Side-chain preferences of a minibinder against a Burkholderia DUF2384 protein

The target was a DUF2384 domain-containing protein from Burkholderia, with the sequence: MSLVTPEAVAAVTELRPVPHMLAELGALVCGGLPKSALRAGVEHATQLADAQRALLGRIIPEAIYKRRRDRLTRDESEKTERLVRIVATTTSVWSDESDACGFLSTPHPELEGLALLDVALSEFGARRVEELL

The starting design was a minibinder of 73 residues: MSALEILYAPMYRFYELFLEGKEEAARIIREAEEGSEADRAARRHYEQTLALIRAMEIILRSLKRQVEEERRQ

The site was largely helical. A mostly nonpolar stretch of the target, including I86, T89, V93, W94 and F103, met the binder's first helix. The second helix ran from the target's charged E78, E81, R82 and R85, across its hydrophobic V119 and A120, to a loop bearing H108, E110 and L111. All structures and binding effects described here were predicted, and none was measured. Each round made a pair of swaps in the current lead, the best design up to that point, and the swaps were carried forward only if the variant ranked higher.

Round 1 made P10A+F14W in the first helix, where P10 rested on target W94 and F14 lay among target I86, T89, T90, V93 and F103. Predicted affinity decreased sharply, and no reliable bound arrangement emerged. Tryptophan may have been too large for so enclosed a position, although its effect could not be separated from the alanine's.

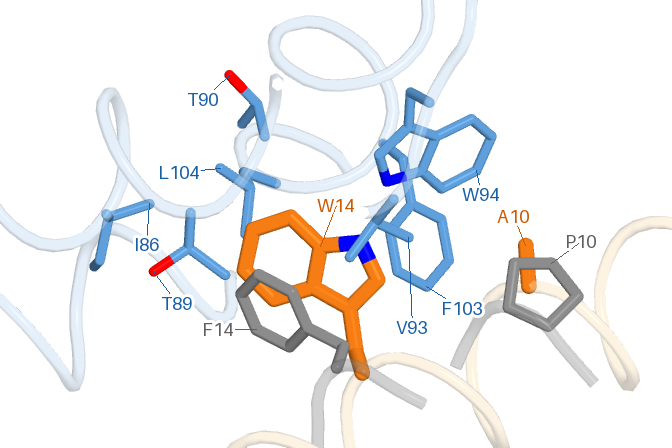
F14W and P10A near target T89, V93, W94 and F103, with old side chains gray, new ones orange and target residues blue. Throughout, dashed lines are the polar contacts of just the one model drawn; the text follows the consensus of the predictions, so the two can differ.

In round 2, L17E+R44E replaced a leucine touching target L3 and T89 and an arginine that lay against target E78 and formed a salt bridge with E81. The variant was predicted to bind far more weakly, and its placement was uncertain. Both swaps were plausible causes, since one put a charge into a packing contact and the other faced two acidic residues with a third.

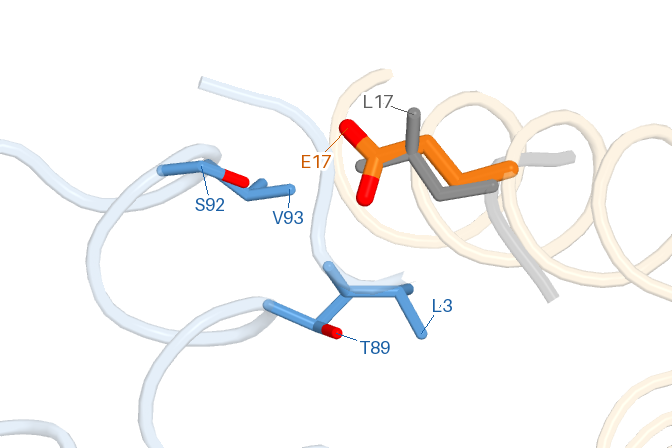
L17E beside target L3, T89, S92 and V93.

Round 3 combined P10L+R54H, at positions contacting target W94 and L133, respectively. Predicted affinity was essentially unchanged, and the swaps were not kept. L10 reached target V93 as well as W94, and H54 stayed on L133, while a few contacts lapsed elsewhere. Both positions appeared to allow some variety.

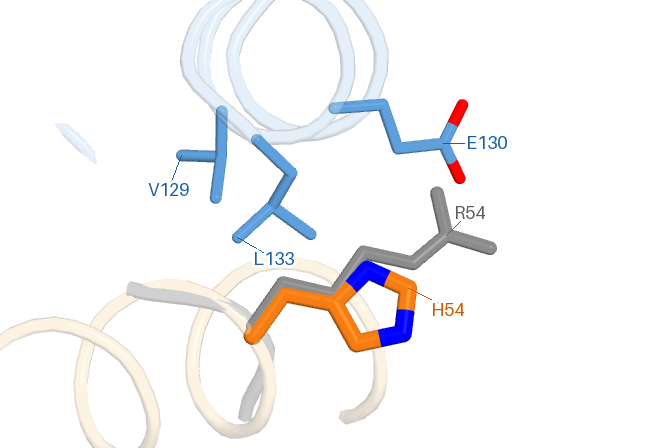
R54H beside target V129, E130 and L133.

Round 4 introduced A41S+H45N. Both original residues touched target L22, and H45 also lay against target R85 and hydrogen-bonded to it. This design was predicted to bind about as tightly as the current lead. S41 retained L22, whereas N45 kept only the packing with R85. New interactions, including a salt bridge from binder R44 to target E78, may have offset the missing hydrogen bond.

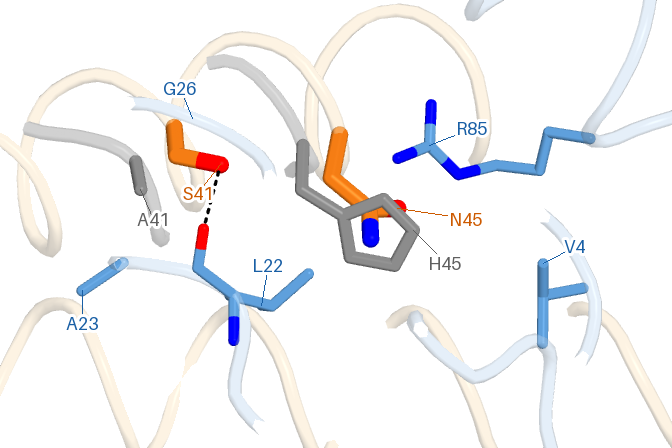
A41S and H45N near target L22, A23, G26 and R85.

In round 5, P10F+A55W placed aromatic rings at the proline beside target W94 and the alanine nestled against target L111, V119 and V129. A large decrease in predicted affinity followed, with no dependable model of the complex. Crowding at position 55 seemed likely, because a space suited to a methyl group seldom accepts an indole.

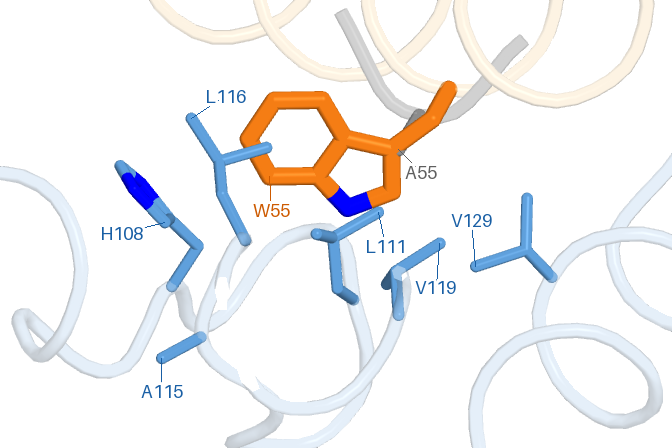
A55W among target L111, L116, V119 and V129.

Round 6 tested R13K+A55L, altering the arginine on target V93 and the same alanine facing L111, V119 and V129. The variant was predicted to bind much more weakly and could not be positioned with confidence. Leucine may have held the helix away from the target, but a cost from the lysine could not be excluded.

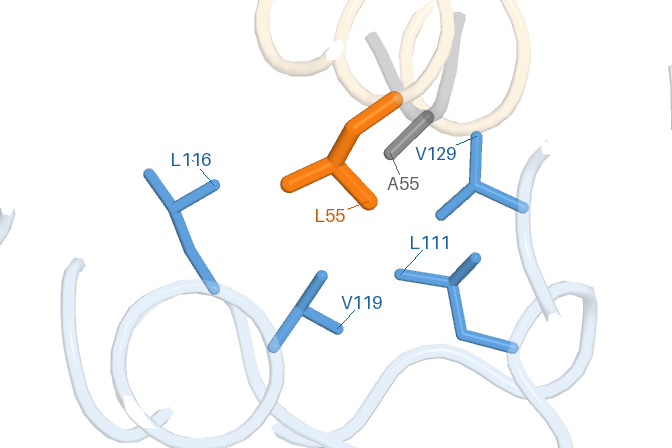
A55L among target L111, L116, V119 and V129.

The swaps of round 7, L7M+Q48R, changed residues lying against target W94 and R82, respectively. There was little change in predicted affinity. M7 had no consistent partner, and R48 formed a salt bridge with target E123 while sitting close to the positive R82. Attraction and repulsion may have roughly cancelled.

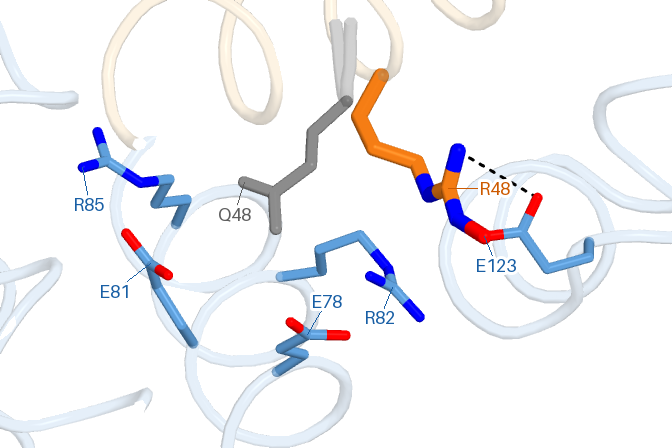
Q48R near target E81, R82, R85 and E123.

Round 8 made P10W+I59F, at the proline on target W94 and an isoleucine touching H108 and L111 of the target loop. Predicted affinity decreased greatly. No trustworthy binding geometry remained to show why, although either ring could have been too bulky for its surroundings.

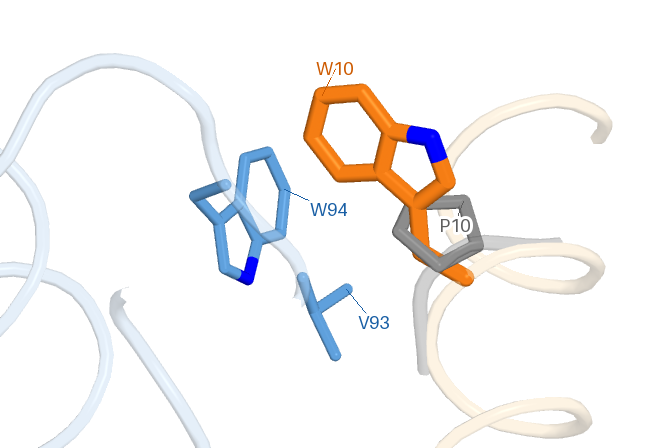
P10W beside target V93 and W94.

In round 9, P10I+S62Q changed that same neighbour of target W94 together with a serine hydrogen-bonded to target E110. The design was predicted to bind far more weakly, without a well-defined orientation. Since leucine had been tolerated at position 10, the longer glutamine may have spoiled a short-range hydrogen bond, though isoleucine's different branching could also have mattered.

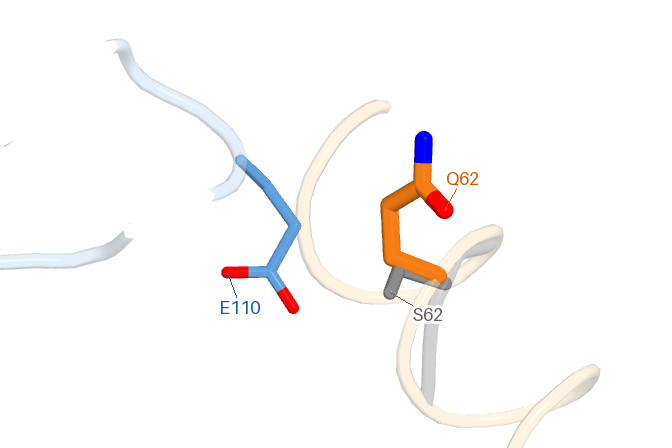
S62Q beside target E110.

Round 10 paired R44F+L52Y. R44 had engaged target E78 and E81, and L52 had sat among target I86, L116, V119 and A120. Predicted affinity decreased. F44 still touched E78 but could form no salt bridge, while Y52 gave up L116, kept the other contacts and hydrogen-bonded to the backbone of target R82. The lost charge pair offered a reasonable explanation, although neither swap was tested alone.

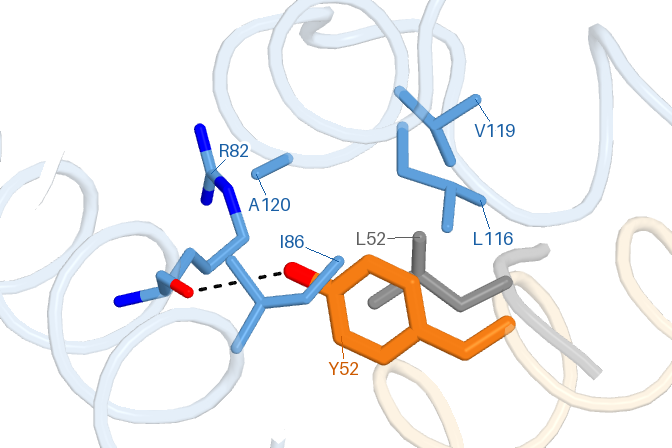
L52Y among target R82, I86, V119 and A120.

In round 11, R44F+I59Y replaced the arginine paired with target E81 and the isoleucine against target H108 and L111. The decrease in predicted affinity was large, and the complex was poorly defined. This was a worse result than R44F had given alongside L52Y, which suggested, together with round 8, that the loop accommodated aromatic rings poorly at position 59.

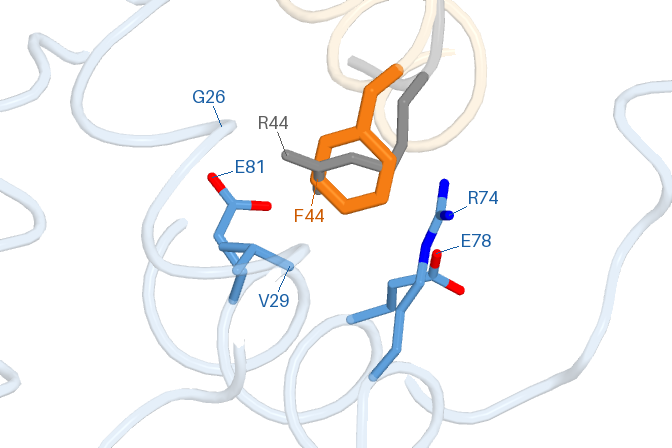
R44F near target V29, R74, E78 and E81.

Round 12 introduced E37W+L52W. E37 only grazed target A23, G26 and A27, whereas L52 was surrounded by target I86, L116, V119 and A120. The variant was predicted to bind much more weakly, with no convincing fit to the site. The space at position 52 may have been too small for a double ring, or W37 may have obstructed the helix's approach.

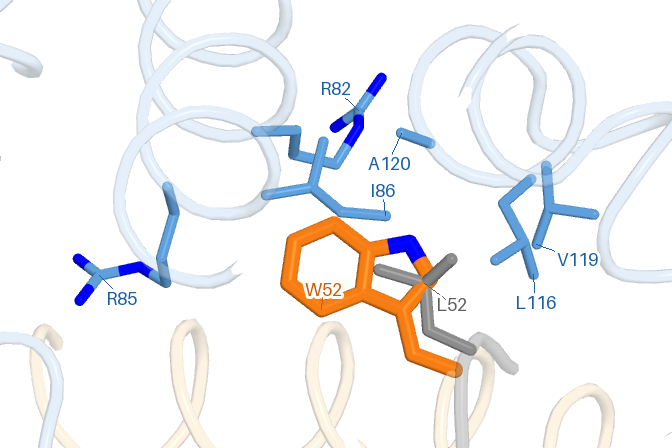
L52W among target R82, I86, L116, V119 and A120.

Round 13 made R44Y+I58V, changing the arginine beside target E78 and E81 and an isoleucine spanning target E110, L111, L132 and L133. This design was predicted to bind more weakly. Y44 touched E78 and hydrogen-bonded to target R82, but the salt bridge was gone, V58 fell short of L132, and binder H45 lost its hold on target R85. The new hydrogen bonds in this variant apparently did not repay those losses.

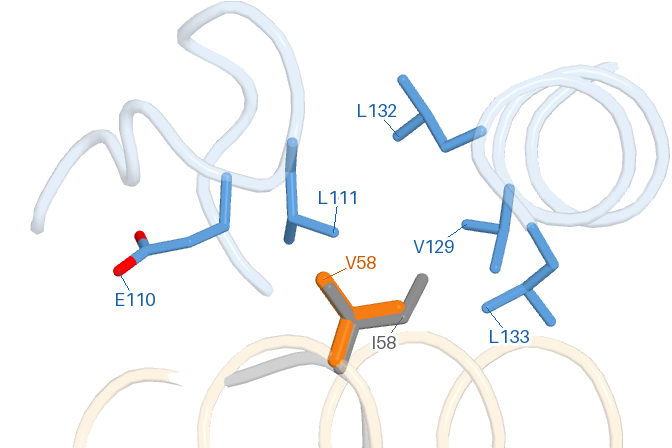
I58V near target E110, L111, L132 and L133.

In round 14, L17I+I58Y altered the leucine on target L3 and T89 and the isoleucine between the target's loop and its L132 and L133. Predicted affinity decreased steeply, leaving no reliable contacts to inspect. Isoleucine's branching close to the backbone and tyrosine's bulk were both possible causes.

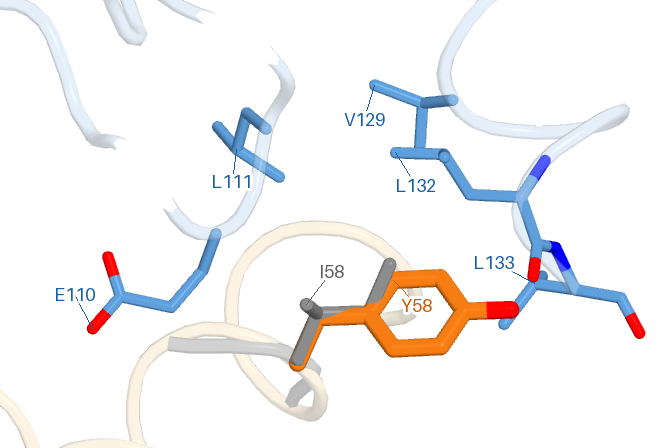
I58Y near target E110, L111, V129, L132 and L133.

Round 15 tested Q48Y+A55L, at the glutamine against target R82 and the alanine against L111, V119 and V129. The variant was predicted to bind more weakly than the current lead. Y48 added contacts with target A120 and F124, and L55 exchanged V129 for L132, but binder F14, F18 and A51 each lost some packing. Leucine could thus fit at position 55 in this setting, perhaps at the price of shifting the rest of the interface.

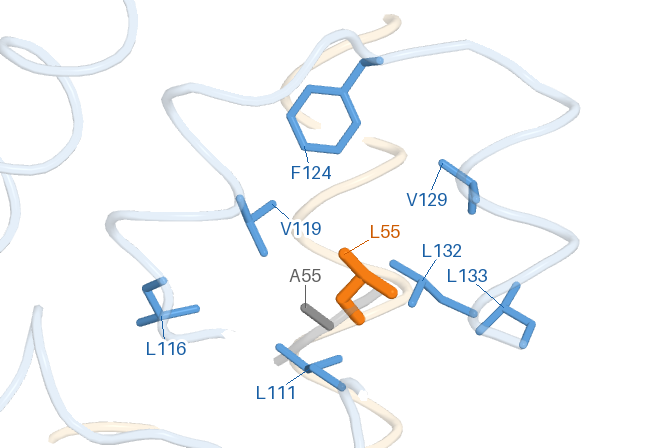
A55L near target L111, V119, V129 and L132.

Round 16 changed two phenylalanines with F14Q+F18L. Both touched target I86 and T89, with F14 also reaching T90, V93 and F103, and F18 reaching L3. Predicted affinity decreased by a wide margin, and the binder's position became uncertain. Burying a polar amide while shrinking its hydrophobic neighbour probably left this surface poorly matched.

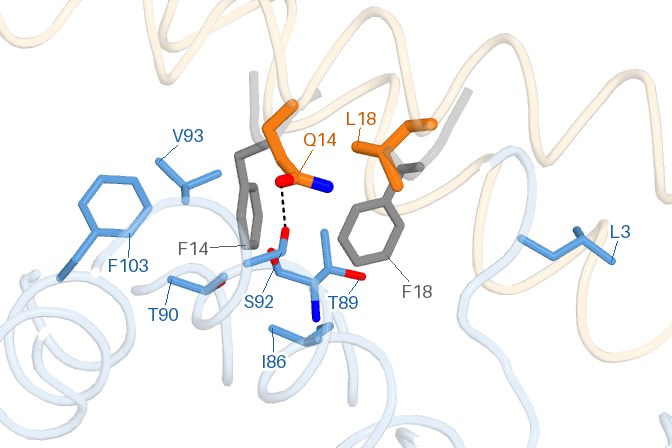
F14Q and F18L near target L3, I86, T89, V93 and F103.

Round 17 applied F14L+L52Y to the current lead, still the starting design. F14 lay on the target patch around T89, V93 and F103, L52 lay on L116, V119 and A120, and both touched I86. The variant was predicted to bind more tightly and became the current lead. L14 held target T89, T90, V93 and F103 but left I86, Y52 covered I86, V119 and A120, and binder F18 gained target L116. A smaller residue at 14 may have complemented a larger one at 52, although the gain could be assigned only to the pair.

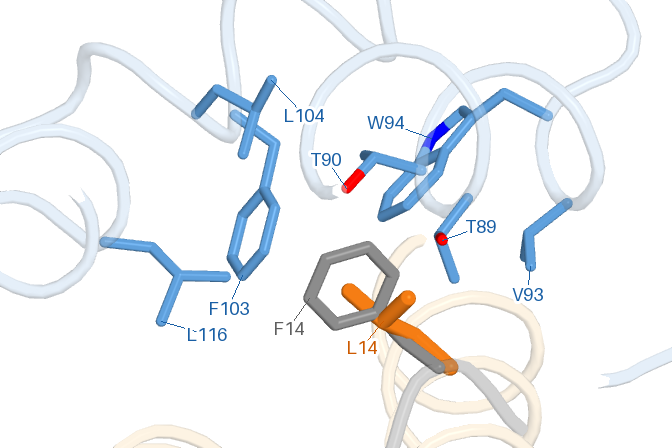
F14L among target T89, T90, V93 and F103.

Round 18 added P10K+R54E to that design, in which P10 touched target W94 and R54 touched target V129. Predicted affinity increased, and both swaps were carried forward. K10 lay along target V93 and W94, while E54 kept V129 and formed a salt bridge with target R128. Binder T49 and Y52 also gained hydrogen bonds to target R85 and the R82 backbone, respectively, although L14 lost target F103. Reversing the charge near R128 plausibly helped, as may the packing of lysine's long aliphatic stem.

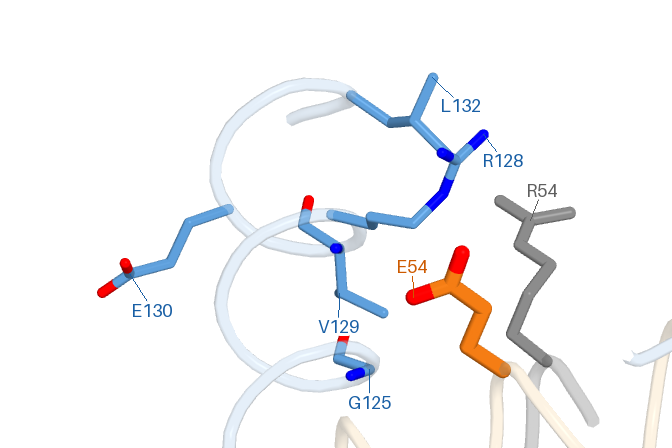
R54E near target G125, R128 and V129.

In round 19, L14F+L17N replaced the current lead's leucine on target T89, T90 and V93 and its leucine on target L3 and T89. The variant was predicted to bind far more weakly. F14 spread onto target I86, W94, F103 and L116, and N17 kept T89 but traded L3 for a hydrogen bond to the backbone of target S2. Binder L7 lost target F103, and binder F18 lost I86. Losing the hydrophobic side chain at 17, or displacement of neighbours by the ring at 14, may have outweighed the added contacts.

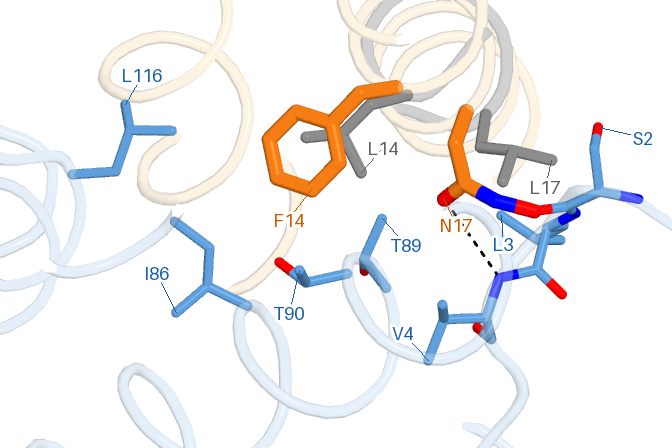
L14F and L17N near target S2, L3, I86, T89 and L116.

The best design overall came from round 18, carried P10K+F14L+L52Y+R54E, and was predicted to bind far more tightly than the start, with a confidently modelled interface. Its sequence was: MSALEILYAKMYRLYELFLEGKEEAARIIREAEEGSEADRAARRHYEQTLAYIEAMEIILRSLKRQVEEERRQ

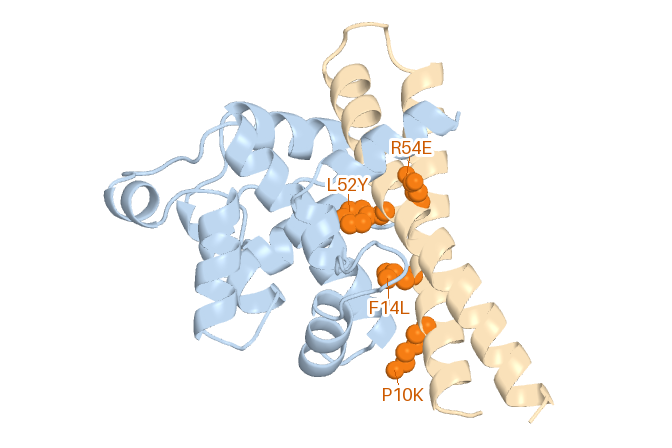
The whole final complex, with the target pale blue, the binder pale orange and side chains that differ from the start as orange spheres.

Taken together, the predictions favored a hydrophobic face on the binder's first helix, with L14, L17 and F18 covering target L3, I86, T89, T90 and V93, and L7 and M11 resting on F103. On the second helix they favored tyrosine at 52, when accompanied by leucine at 14, to cover target I86, V119 and A120 and reach the R82 backbone. Near target L111, the preference was for a small alanine at 55 and isoleucines at 58 and 59. Around this core, the best design matched binder R44 with target E81, binder E54 with target R128, and binder S62 with target E110, while its K10 lay over target V93 and W94. Binder positions 7, 41, 45 and 48 tolerated at least one alternative.

The predictions disfavored tryptophan at 14 or 52, larger residues at 55, aromatic rings at 10, 58 or 59, polar residues at 14 or 17, and removal of the positive charge at 44. Because the swaps came in pairs, each of these preferences remained an inference. Overall, predicted affinity appeared to depend more on matching side-chain size and charge to the site than on adding bulk or contacts.